# Designing a minibinder for a DUF5753 protein

An exposed strand edge poses two chemical problems at once: its backbone needs hydrogen-bond partners, and the greasy side chains beside it need cover from water. Here an 85-residue minibinder faces such a site on a DUF5753 domain-containing protein from Actinosynnema sp. ALI-1.44.

Target sequence: MVLRKRNPLHIHTLIDEAALRRIIGTRAVMVDQLDHLVEMAKMANVTIQVLPLDLCTPGPYSGTMILLSYPESDEPDSAYVESMAGGETIGDDAVVATLSNVWEDIAAAAPSPQKSIKAIKAIRGEHAGR

Starting binder: DDDDDVDIRMLLLPGPDDSSSAGAFADDAFDAVFGDDDDEINRIMDLIFNLIRLPPPRSANPAEAFAAAARTVSALLPLLRRRRR

All structures here are computed, and each mutation's effect is inferred from how the predicted interface scores, not from measurement.

The binder's strand, residues 6 to 12, pairs with a target strand on either side, while its second and third helices cover the flanks. Each mutant alters the incumbent, the best binder so far, and is compared with it.

1. What does R9→W/E40→K/I44→V do? It scores below the incumbent, with no reliable pose. The binder's R9 had formed a salt bridge with target E104 and hydrogen bonds to target S69 and S100. Tryptophan cannot reproduce that network, though the helix mutations, beside target P8 and L9, may share the blame.

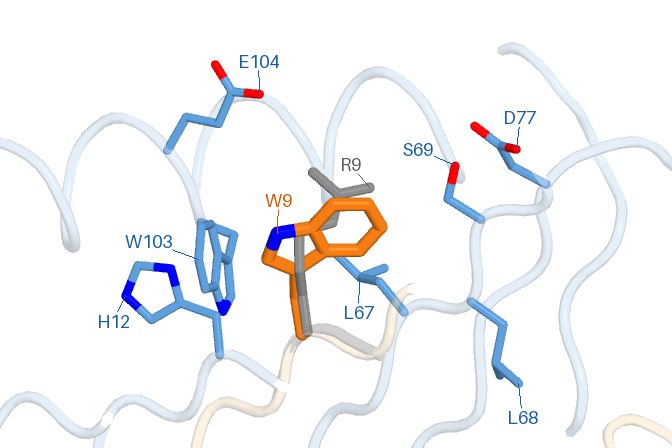
R9→W near target S69, W103 and E104, with the old side chain gray, the new one orange and target residues blue. The close-ups each come from a single predicted structure, whose polar contacts are dashed; the text counts only contacts that most of the models share.

2. How does L11→D/I44→V/L54→W/T72→L fare? The modelled interaction gets weaker, and the binder's placement is uncertain. Binder L11 had nestled against target L14, M65 and I106, probably a costly place for a charge. T72→L also removes the hydroxyl that bonded to target E82, so the cause is not isolated.

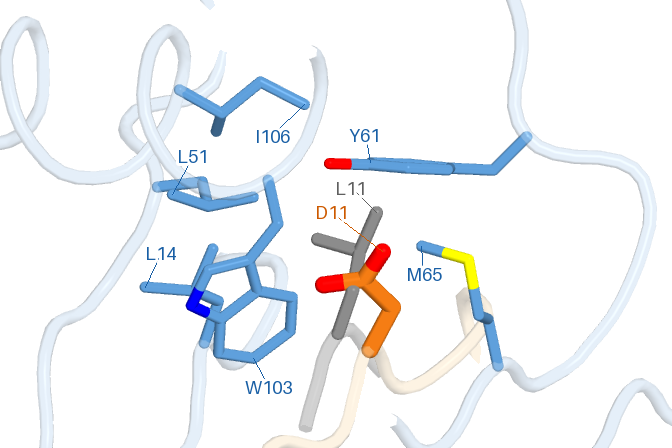
L11→D among target L14, M65 and I106.

3. What about G15→P/L79→E? The score is essentially unchanged, and the incumbent stays. In the third helix, binder L79 had rested on target L68 and T89. Glutamate seems a poor substitute there, but with no dependable pose, the tie goes unexplained.

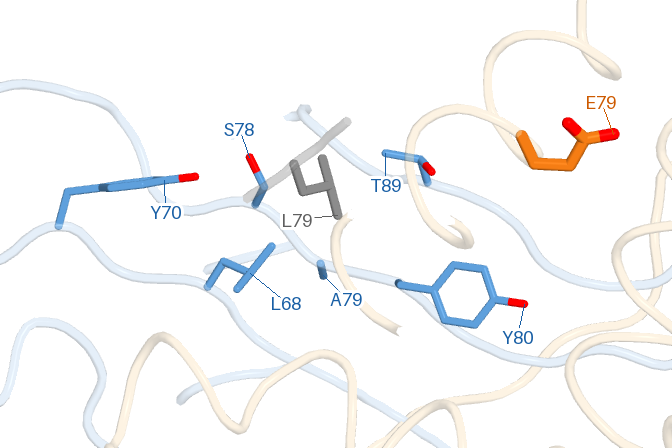
L79→E, laid onto the earlier design's pose, near target L68, Y70 and T89.

4. What happens when R9→E/R83→E reverses two charges? The mutant scores below the incumbent and cannot be placed with confidence. Binder position 9 would now face target E104 with a like charge, a plausible penalty, though the binder's R83 had also leaned on target Y70.

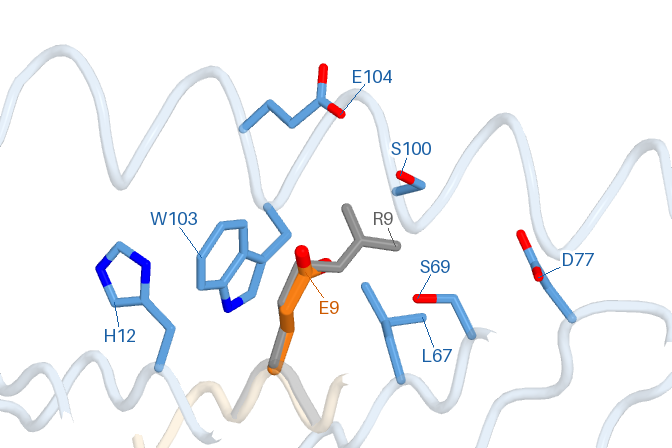
R9→E near target S100, W103 and E104.

5. How does R9→L/R53→Y/A60→M compare? The modelled interaction is weaker, and the pose unresolved. Binder positions 53 and 60 had little contact, so suspicion falls on position 9: leucine might still cover target L67 and W103, but offers nothing to target E104.

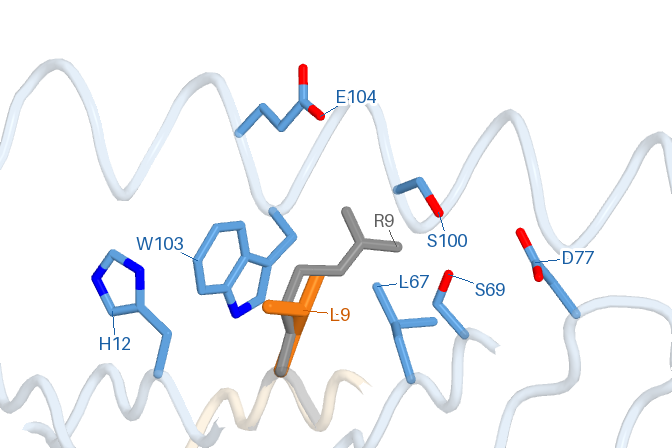
R9→L near target L67, W103 and E104.

6. What comes of D3→Y/P56→A/R83→H? It scores above the starting design and becomes the incumbent. Binder Y3 gains a backbone hydrogen bond with target N7, position 83 shifts from target Y70 to E75, and position 56 still only grazes target R22. Removing an acid near target E72 may also help.

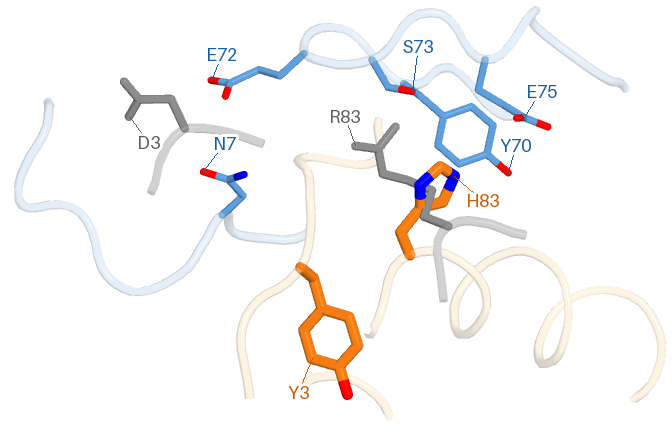
R83→H and D3→Y with target N7, Y70, E72 and E75.

7. And D7→F/P55→A? The modelled interaction gets much stronger, and both mutations carry forward. Binder F7 keeps the strand's backbone bond to target S69 and now lies against target H10 as well as P71, while position 55 loosens its contact with target A19. The aromatic ring's added packing is the likelier cause, though it is not tested alone.

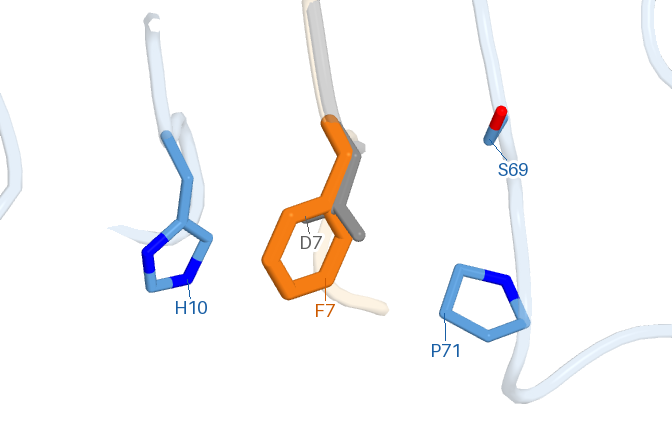
D7→F beside target H10, S69 and P71.

8. Where does L12→H/A75→P land? Far below the incumbent. Binder H12 retains the strand pairing and adds hydrogen bonds to target T13 and T64, but burying a polar ring beside target I15 may cost more than they repay. Proline loses the contact with target Y80 and probably distorts the third helix.

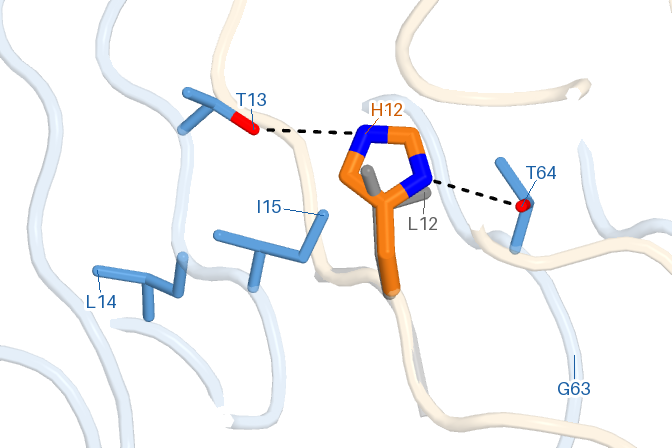
L12→H among target T13, I15 and T64.

9. What is the effect of A26→S/I44→L/L47→S? The modelled interaction weakens. Binder position 26 is peripheral, and L44 keeps its predecessor's partners. Binder S47 bonds to target H36 but gives up target I11 and V46, suggesting that serine is too small and polar for this patch.

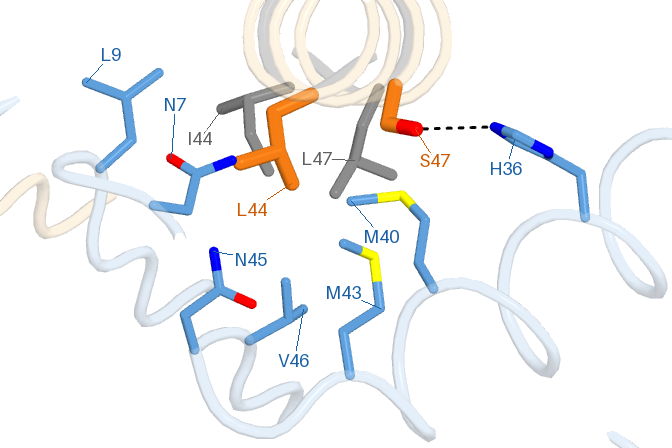
I44→L and L47→S near target L9, H36, M40 and V46.

10. How does L13→F/I41→Q/L47→M score? About level with the incumbent, which remains. Binder F13 trades target T57 and Y61 for L51 and S62, and binder Q41 still meets target L9. Methionine keeps target I11, M40 and V46 covered, consistent with position 47 wanting nonpolar bulk.

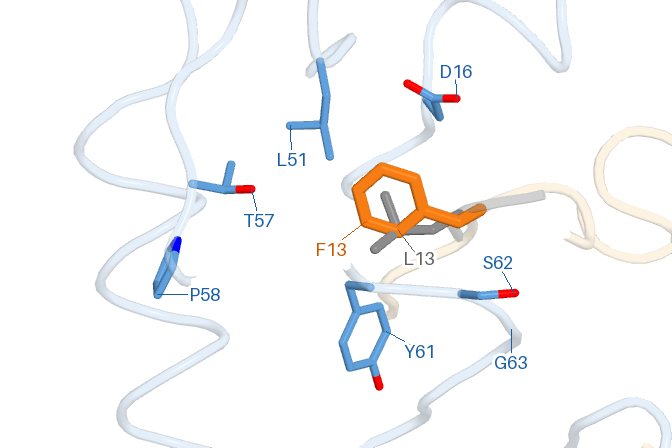
L13→F near target D16, L51 and S62.

11. What follows from V6→I/P14→V/A68→I/L80→V? A stronger modelled interaction, and a new incumbent. Binder positions 6, 68 and 80 keep their partners, with both I6 and V80 against target L9. Binder V14 makes a backbone hydrogen bond with target D16 and reaches target R22, perhaps helped by the backbone NH that proline lacks.

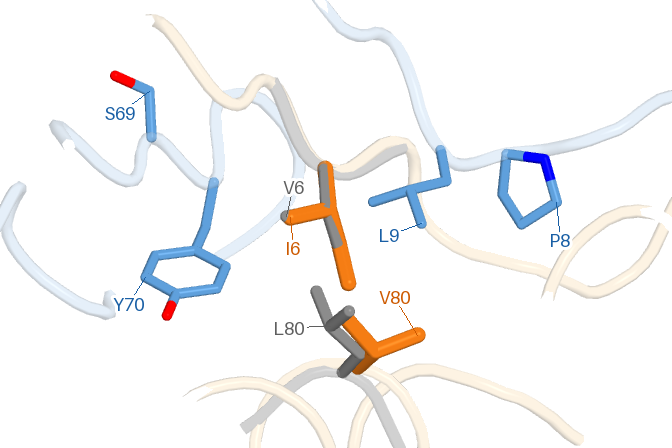
V6→I and L80→V around target L9 and Y70.

12. What does R43→D/N50→T do in the second helix? It scores above the incumbent and replaces it. Binder D43 largely lets go of target M40, but T50 sits against target Q33 and hydrogen-bonds to target H36, both of which asparagine only brushed. That closer polar fit may account for the gain.

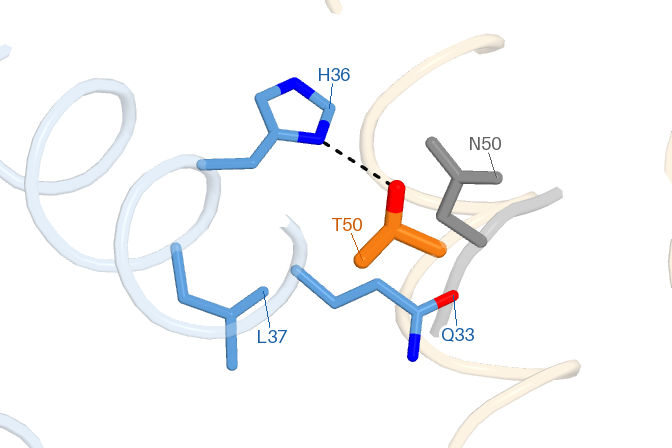
N50→T beside target Q33, H36 and L37.

13. How about E40→R/P62→I/H83→A? The modelled interaction gets stronger, so all three are kept. Binder position 40 loses its salt bridge to target K5, yet arginine lies along target K5, N7 and P8 and bonds to the backbone of target R6. Reach may matter more than charge here. Binder I62 and A83 still touch target I24 and Y70, respectively.

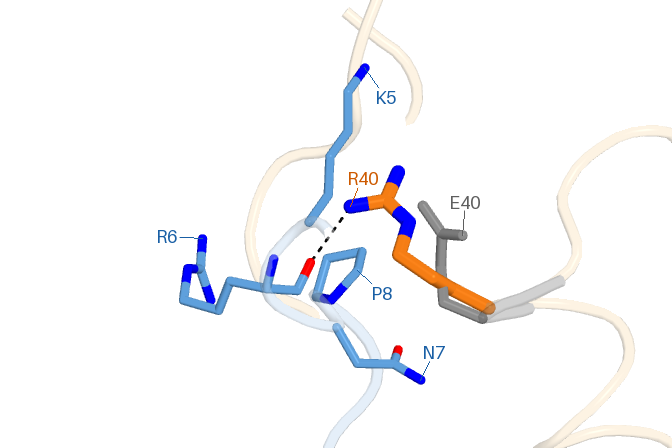
E40→R along target K5, R6, N7 and P8.

14. Where does L13→Y/R40→E come out? Below the incumbent. Binder Y13 adds contacts with target D16, L51, T57 and S62, whereas glutamate at position 40 scarcely reaches target R6 and N7. This supports a role for the arginine, although tyrosine could carry its own cost.

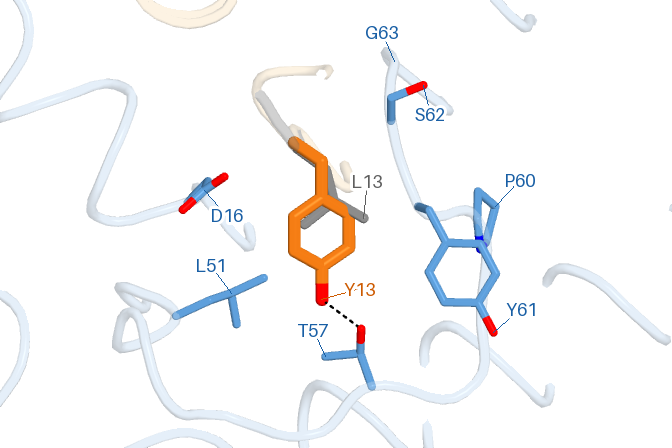
L13→Y near target D16, L51, T57 and S62.

15. What do the loop mutations S20→G/R58→D bring? A weaker modelled interaction. Binder D58 gains a salt bridge with target R22, and position 20 has no steady partner either way. Contacts slip elsewhere, including binder T50's bond to target H36, which may outweigh the new charge pair.

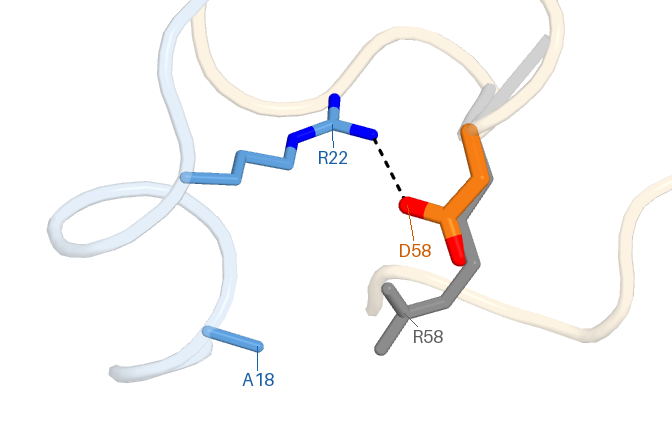
R58→D beside target A18 and R22.

16. How does another loop pair, S19→D/A56→Y, perform? It scores below the incumbent. Local contacts do not explain why: binder position 19 stays unengaged, and Y56 retains the backbone bond with target R22. Farther off, the second helix loses hydrogen bonds to target Q33 and H36.

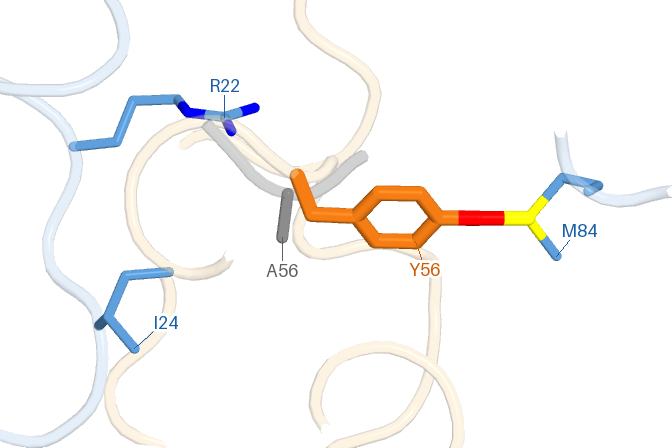
A56→Y near target R22, I24 and M84.

17. What happens with D5→P/L13→Y/L79→E? The modelled interaction gets far weaker. Proline forfeits the aspartate's salt bridge to target R6 and hydrogen bond to target H10. Binder Y13 gains packing but loses the backbone bond to target G63, and binder E79 abandons target L68, Y70 and T89. L79→E appeared earlier in a tie, so it may not be the main cause.

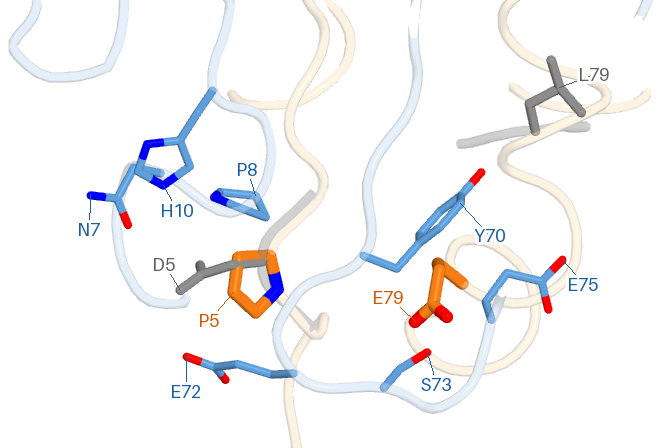
D5→P and L79→E with target H10, Y70 and E72.

18. What does D4→K/R9→W/L54→Y do? It scores far below the incumbent, with no trustworthy pose. Lysine might suit nearby target E72, but the binder again loses R9's polar network. Tyrosine may also crowd the pocket of target I15, M30, L34 and L37 that binder L54 had filled.

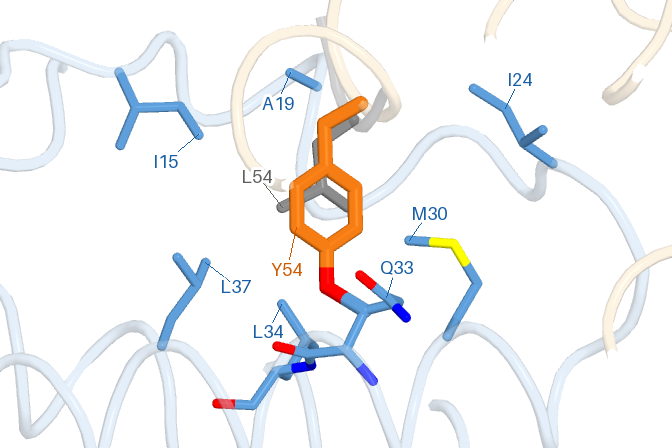
L54→Y among target I15, M30, L34 and L37.

The best design is mutant 13, which also carries the gains of mutants 6, 7, 11 and 12. It scores far above the start, and its interface is predicted with confidence.

Final binder: DDYDDIFIRMLLLVGPDDSSSAGAFADDAFDAVFGDDDDRINDIMDLIFTLIRLAAPRSANIAEAFAIAARTVSALLPLVRRARR

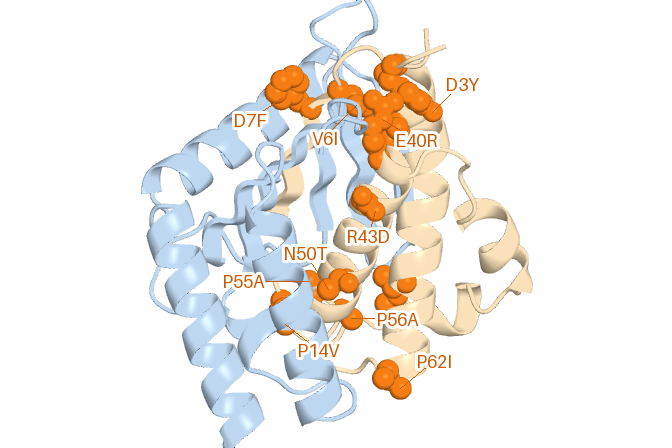
The final complex, with the target pale blue, the binder pale orange and side chains that differ from the start as orange spheres.

The predictions favor a binder strand paired on both edges, with nonpolar side chains at positions 6, 8, 10, 11 and 12, phenylalanine at 7, and arginine at 9 facing target E104. In the second helix, they favor arginine at 40, nonpolar bulk at 47, threonine at 50 and leucine at 54. Aspartate at binder position 5 appears to suit target R6 and H10.

Because mutations always come in groups, these preferences are inferences. On that basis, the predictions argue against replacing binder R9, putting polar residues at 11, 12 or 47, or introducing proline at 5 or 75. A new hydrogen bond or salt bridge does not reliably raise the score when existing contacts are lost along with it.